Side-chain replacements in a minibinder against an Oligoflexus blue copper protein

The target is a blue (type 1) copper domain-containing protein from Oligoflexus.

Target sequence: MKRFLVILPLVITPFAFAKDHIITQKGKAFSESEITLAPGDNLIFKNDDDTSHNVFSAVEPMKFNLGIQKPGSEASHKFDSAGVAELRCAIHPKMKIKVTVK

Starting binder: QQQQEQEEEFMIFIIEQILQALEQIKGGSPEDAKAARRVLKSLIRNNFSDSEQWREVYKKIDRFLPPIDEDDDEKSLKKMEKYFKKVLEKLEEQ

Backbone model:
């Protein structure tokens, strides 16, 4: 009596976990001038300055405003859409970070 | 051009933040109102004072801004609020 062993191929798709990336705000500057993310990643903005800051993006598909961050507070944003955005501080307009999501 | 449209969208966000700061000054706790005054002055001076595009807006508003160490009076805050609401309406009409 012959037994046929049916081996189903195990398809292991790599499971990509969303990552948390930390950007600090100090000296009226972001800790990075640019950053690259994958879709679903989070940016966490930690205000390590003695003044208030903000993070906003004014253009689609990444249009958002994280509000005012008091000293010592943090705010975060999840980036689901591929694209490029320049995030700014509304209070300090020379504070910019370029975000690329791909 | 596309850069001019992007700067106008940034300015819409800035004006919305200015209007929010004015509400905090009027209706916030003493601590929140003090913080909102600092944010308001920084928003106006940092975004309008060096911009050729916004220089005429700054000239108009600068006359209502007291020195950084003094509180704004209620009448000047109302004039700023009315003016920025008109600027916002015009930007959003395009």
């Amino acid at each position: 009596m012959k037994r046929f062993l049916v081996i189903l191929p195990l398809v292991i798709t790599p499971f990509a976990f969303a990552k948390d990336h930390i950007i600090t705000q100090k000296g009226k500057a972001f800790s990075e001038s640019e950053i690259t993310l994958a879709p679903g990643d989070n940016l966490i903005f930690k205000n390590d300055d003695d003044t208030s800051h903000n993070v906003f993006s004014a253009v689609e598909p990444m249009k958002f405003n994280l509000g005012i961050q008091k000293p010592g507070s943090e705010a975060s944003h999840k980036f689901d859409s591929a694209g490029v955005a320049e995030l700014r501080c509304a209070i300090h307009p020379k504070m910019k970070i370029k975000v690329t999501v791909k | 051009q596309q850069q001019q449209e992007q700067e106008e969208e940034f300015m819409i966000f800035i004006i919305e933040q200015i209007l929010q700061a004015l509400e905090q000054i009027k209706g916030g706790s003493p601590e929140d109102a003090k913080a909102a005054r600092r944010v308001l002055k920084s928003l106006i001076r940092n975004n309008f004072s060096d911009s050729e595009q916004w220089r005429e807006v700054y000239k108009k508003i600068d006359r209502f801004l007291p020195p950084i160490d003094e509180d704004d009076d209620e009448k000047s805050l109302k004039k700023m609020e009315k003016y920025f609401k008109k600027v916002l309406e015009k930007l959003e009409e395009q």

All structures and binding outcomes here are computer predictions, with nothing measured at the bench.

The first mutant is L43Y, in the binder's second helix, where Leu43 rests against the target's Ala90 and Ile91. It underperforms the starting design in silico, so that design remains the incumbent. No reliable binding arrangement emerges, perhaps because a tyrosine ring is too bulky for this spot.

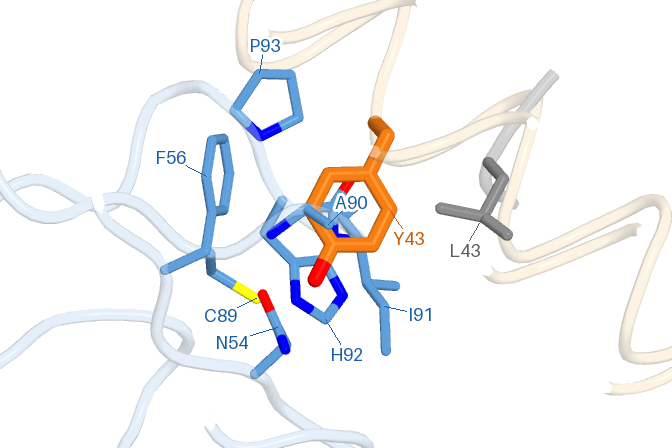
L43Y overlaid on the earlier pose near target Ala90 and Ile91, with the old side chain gray, the new one orange and target residues blue. Only one of the repeated predictions is pictured each time, with dashes for its possible hydrogen bonds; the text follows the consensus of the predictions, so the two can differ.

Next is E7W/N46W. Glu7, in the first helix, grazes target Arg88, while Asn46, in the second, hydrogen-bonds to the backbone of target Ile91 and touches Pro93. The pair underperforms in silico, and its placement is uncertain. Tryptophan may be too large to reproduce the asparagine's bond, though either replacement could be responsible.

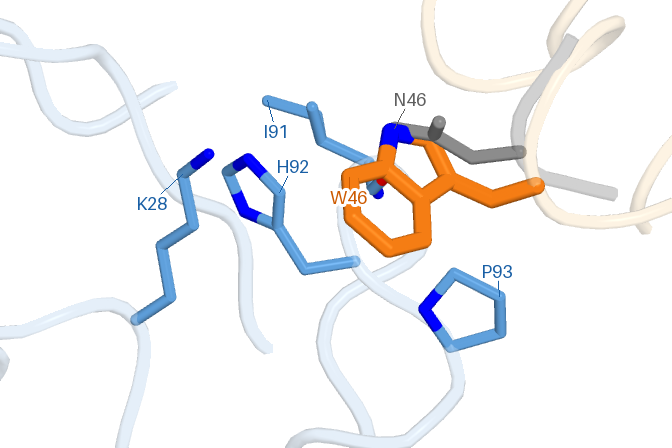
N46W beside target Ile91, His92 and Pro93.

I14V/Q24M changes the first helix, where Ile14 contacts target Ala90 and Gln24 has no lasting partner. This mutant outperforms the incumbent in silico and takes its place. Val14 keeps the Ala90 contact, Met24 brushes target Ile68, and binder Gln20 now reaches Ile68 too, although binder Phe10 loses target Ala58. Better coverage of the hydrophobic Ile68 may help, but the replacements cannot be credited separately.

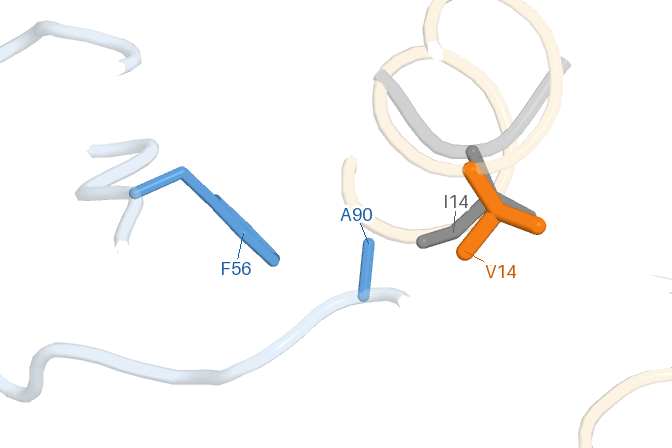
I14V with target Phe56 and Ala90.

Q20N/N46L shortens the glutamine lying against target Ile68 and removes the amide that bonds to the target's Ile91 backbone. In silico it underperforms by a wide margin, with no dependable pose. Leucine's side chain cannot hydrogen-bond and asparagine has less reach than glutamine, so both are plausible causes.

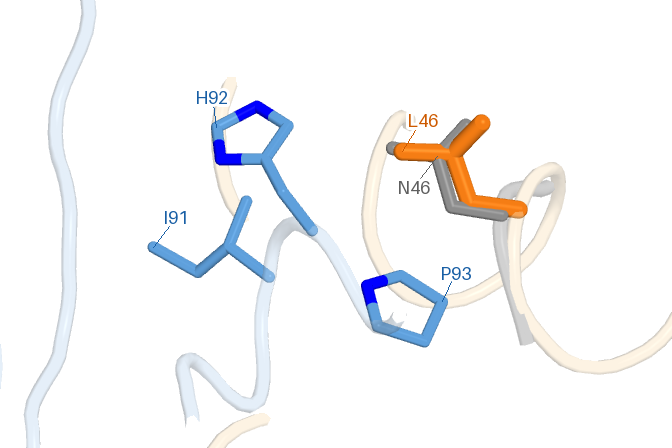
N46L overlaid on the earlier pose near target Ile91, His92 and Pro93.

D32F replaces a second-helix aspartate that forms a salt bridge with target Lys70. The mutant badly underperforms in silico. Its position on the target is unresolved, which suggests that the charge pair helps locate the binder and that a neutral ring is a poor substitute.

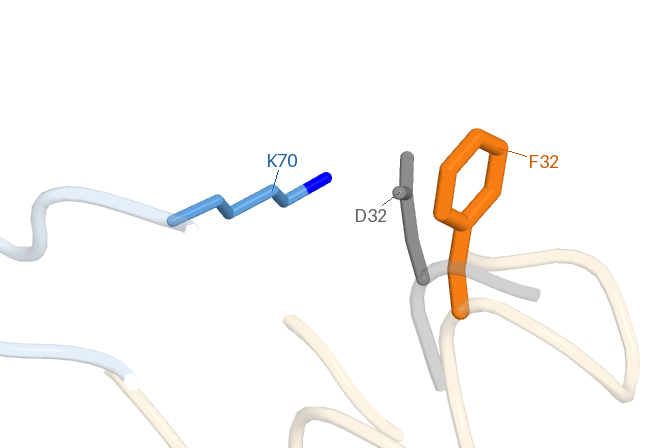
D32F next to target Lys70.

In V14L/N47Y, the outgoing valine touches target Ala90, and the second-helix asparagine hydrogen-bonds to that residue's backbone. The result underperforms in silico. The binder adopts a different pose, with Leu14 only skimming target Asn65. Tyr47 bonds to the backbones of target Ser57 and Phe64 and lies against Ala58, Lys63 and Asn65. These new contacts apparently do not repay the loss of the original arrangement.

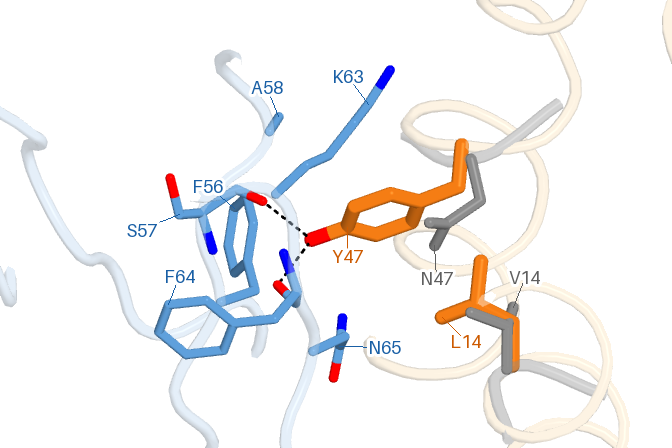
N47Y and V14L near target Phe56 to Ala58 and Lys63 to Asn65, with the old binder overlaid on the new pose.

L43V returns to the leucine against target Ala90 and Ile91. It outperforms the incumbent in silico and is carried forward. Val43 touches only Ile91, but binder Phe10 regains target Ala58, and binder Gln20 gains a hydrogen bond to the target's Ile68 backbone. A smaller hydrophobic residue probably lets the helices settle better, consistent with the tyrosine result.

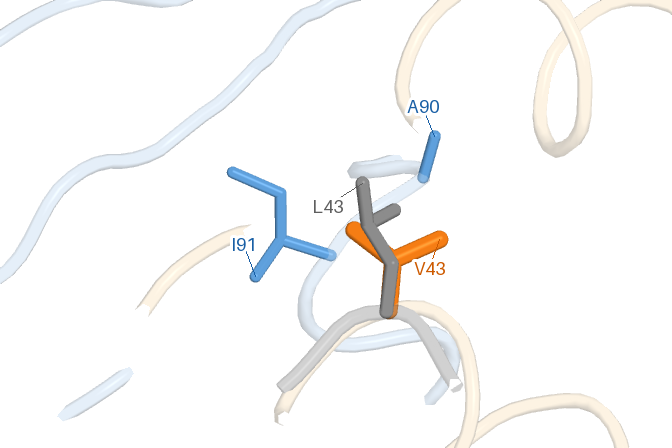
L43V beside target Ala90 and Ile91.

A21L/V43G enlarges a first-helix alanine that lightly touches target Ile68 and removes the valine's contact with target Ile91. This combination underperforms heavily in silico and cannot be placed reliably. Glycine offers no side chain and tends to destabilize helices, while Leu21 may crowd the interface.

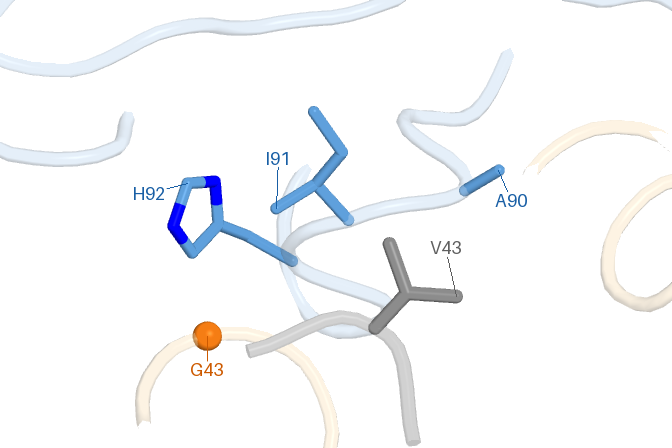
V43G overlaid on the earlier pose near target Ala90, Ile91 and His92.

F13M alters a first-helix ring that sits against target Phe56, Ala58, Lys63 and Asn65. The mutant greatly underperforms in silico, with no well-defined pose. Methionine's flexibility might suit this patch poorly, but that is a guess and does not establish a need for a ring.

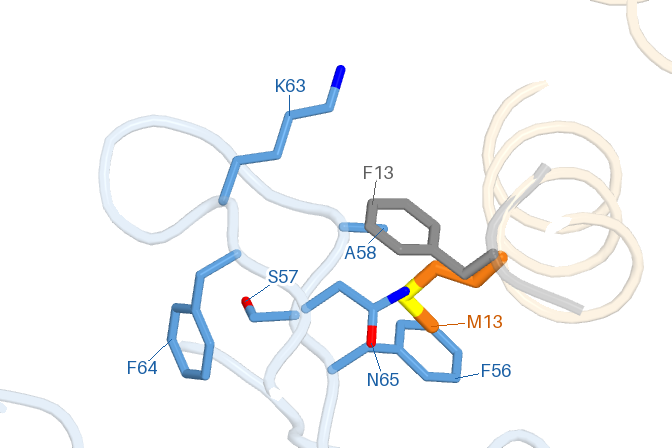
F13M overlaid on the earlier pose among target Phe56 to Ala58 and Lys63 to Asn65.

One helical turn away, F10I replaces the ring touching target Phe56, Ala58 and Arg88. In silico, it underperforms the incumbent. Ile10 makes no persistent contact, binder Phe13 and Glu16 lose target Asn65, and binder Gln17 loses target Asn54. Phenylalanine's shape seems to support the seating of the helix beyond its own position.

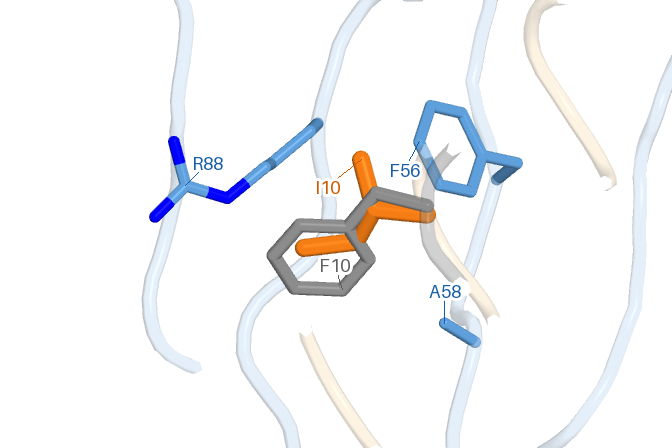
F10I with target Phe56, Ala58 and Arg88.

F10W/E16D enlarges that same ring and shortens Glu16, which hydrogen-bonds to target Asn65 from the first helix. The pair underperforms sharply in silico. The pose shifts, neither new residue holds a contact, and binder Gln17 loses target Asn54, Asn65 and Ala90. Tryptophan may be too big, aspartate too short, or both.

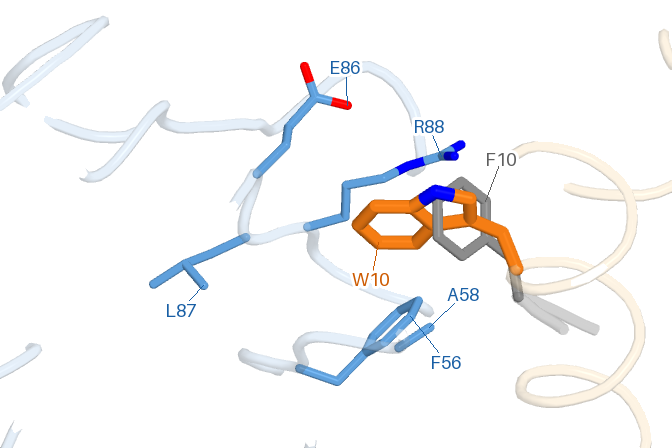
F10W near target Phe56, Ala58 and Arg88.

E16L/D32S replaces the acids that engage target Asn65 and Lys70, respectively. It substantially underperforms in silico, and no trustworthy pose is found. Leucine cannot supply the hydrogen bond, nor serine the charge, so either loss could matter.

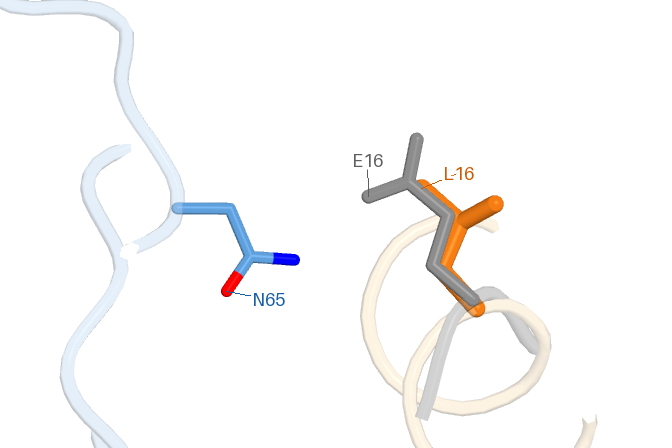
E16L overlaid on the earlier pose beside target Asn65.

E16Y changes only the glutamate bonded to target Asn65. Here the mutant underperforms severely in silico, leaving the pose undetermined. Tyrosine can hydrogen-bond, but its rigid ring probably puts the hydroxyl elsewhere. Together with the aspartate and leucine mutants, this suggests that both reach and polar chemistry count.

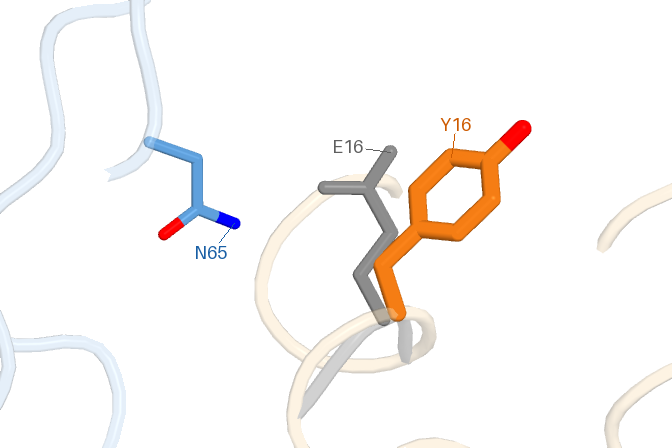
E16Y overlaid on the earlier pose beside target Asn65.

Q17V replaces a first-helix glutamine that touches target Asn54, Gly67 and Ala90 and hydrogen-bonds to Asn65. It strongly outperforms in silico and becomes the incumbent. Val17 contacts target Asn54, Ile68 and Ala90. Binder Phe13 gains target Phe64 and a backbone hydrogen bond to Asn65, and binder Gln20 gains target Gly67, while binder Asn47 loses target Pro93. A compact hydrophobic side chain likely lets the helix sit closer, with its backbone taking over the bond to Asn65.

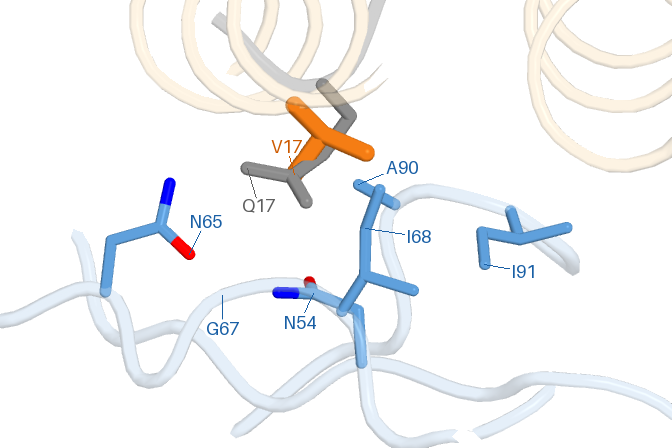
Q17V among target Asn54, Asn65, Ile68 and Ala90.

F13Y adds a hydroxyl to the ring that now spans target Phe56 to Ala58 and Lys63 to Asn65. It ties with the incumbent in silico and is not kept. Tyr13 loses Lys63 but retains the other contacts and the backbone bond, so the hydroxyl seems to add little.

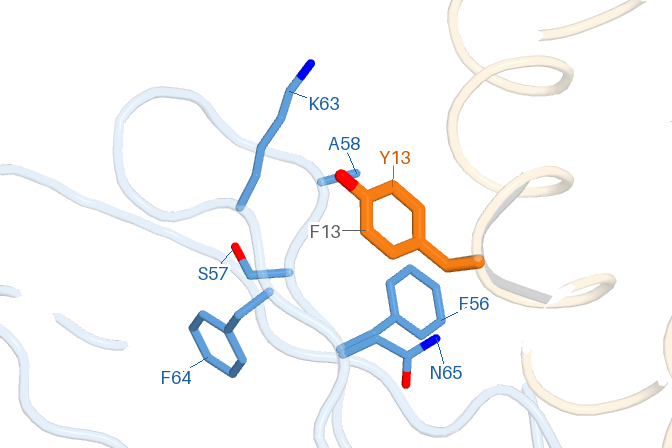
F13Y with target Phe56 to Ala58 and Lys63 to Asn65.

F13V/R38S shrinks that same phenylalanine and replaces a second-helix arginine with no stable target contact. In silico the mutant roughly matches the incumbent, which stays. Val13 touches just target Phe56 and Asn65, and Ser38 has no steady partner. New contacts from binder Gln6 to target Val59 and binder Glu9 to target Ala58 may compensate. The contacts do not settle why valine is tolerated when methionine was not, and this mutant also carries Val17 and Ser38.

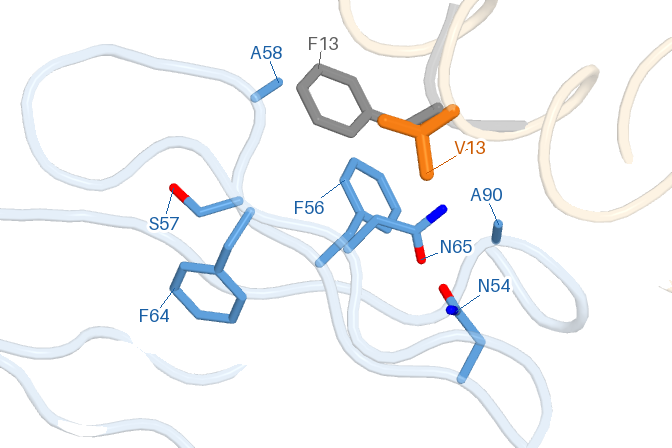
F13V near target Phe56, Ala58 and Asn65.

E89R reverses the charge of a fourth-helix residue that does not engage the target. Performance in silico is about level, and the incumbent is retained. Arg89 also makes no contact, presumably being too distant to matter.

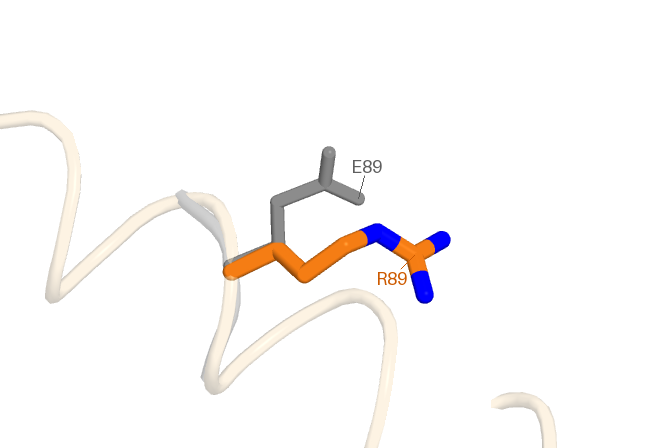
E89R, with no target residue close enough to show.

V39L/N46Q lengthens two second-helix residues: Val39, against target Ile68 and Ile91, and Asn46, which bonds to the Ile91 backbone and touches Pro93. The mutant underperforms by a large margin in silico. Leu39 keeps its contacts and adds target Ser52, while Gln46 keeps Pro93 but loses the hydrogen bond. That loss is a likely cause, though crowding by leucine cannot be excluded.

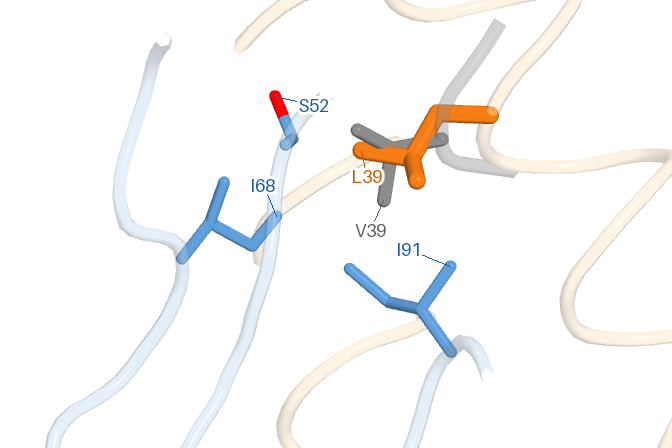
V39L with target Ser52, Ile68 and Ile91.

The best design overall carries I14V/Q17V/Q24M/L43V. It far outperforms the starting binder in silico, and its interface is predicted with confidence.

Final binder: QQQQEQEEEFMIFVIEVILQALEMIKGGSPEDAKAARRVLKSVIRNNFSDSEQWREVYKKIDRFLPPIDEDDDEKSLKKMEKYFKKVLEKLEEQ

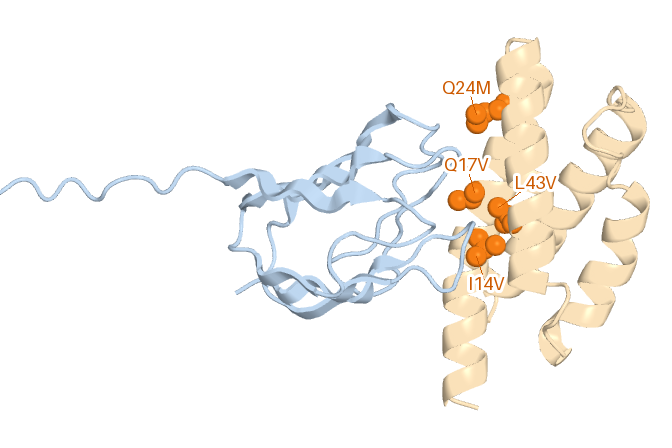
The final complex, with the target pale blue, the binder pale orange and side chains that differ from the start as orange spheres.

For this target, the predictions favor compact hydrophobic side chains against its Ile68, Ala90 and Ile91, supplied by binder valines at 14, 17, 39 and 43. The evidence is clearest at 17 and 43, where valine was introduced alone. Binder Gln20 and Met24 also cover Ile68. Toward target Phe56 and Ala58, phenylalanine is preferred at binder position 10, while position 13 accepts phenylalanine, tyrosine and, in one paired mutant, valine.

Around that core, the predictions favor keeping binder Glu16 for target Asn65 and binder Asp32 for target Lys70. Binder Asn46 and Asn47, bonded to the target's Ile91 and Ala90 backbones, also look worth keeping, although they were only changed in pairs with other positions. The replacements to avoid are those that add bulk at 43, put methionine at 13, or remove the charge or alter the reach of these polar contacts.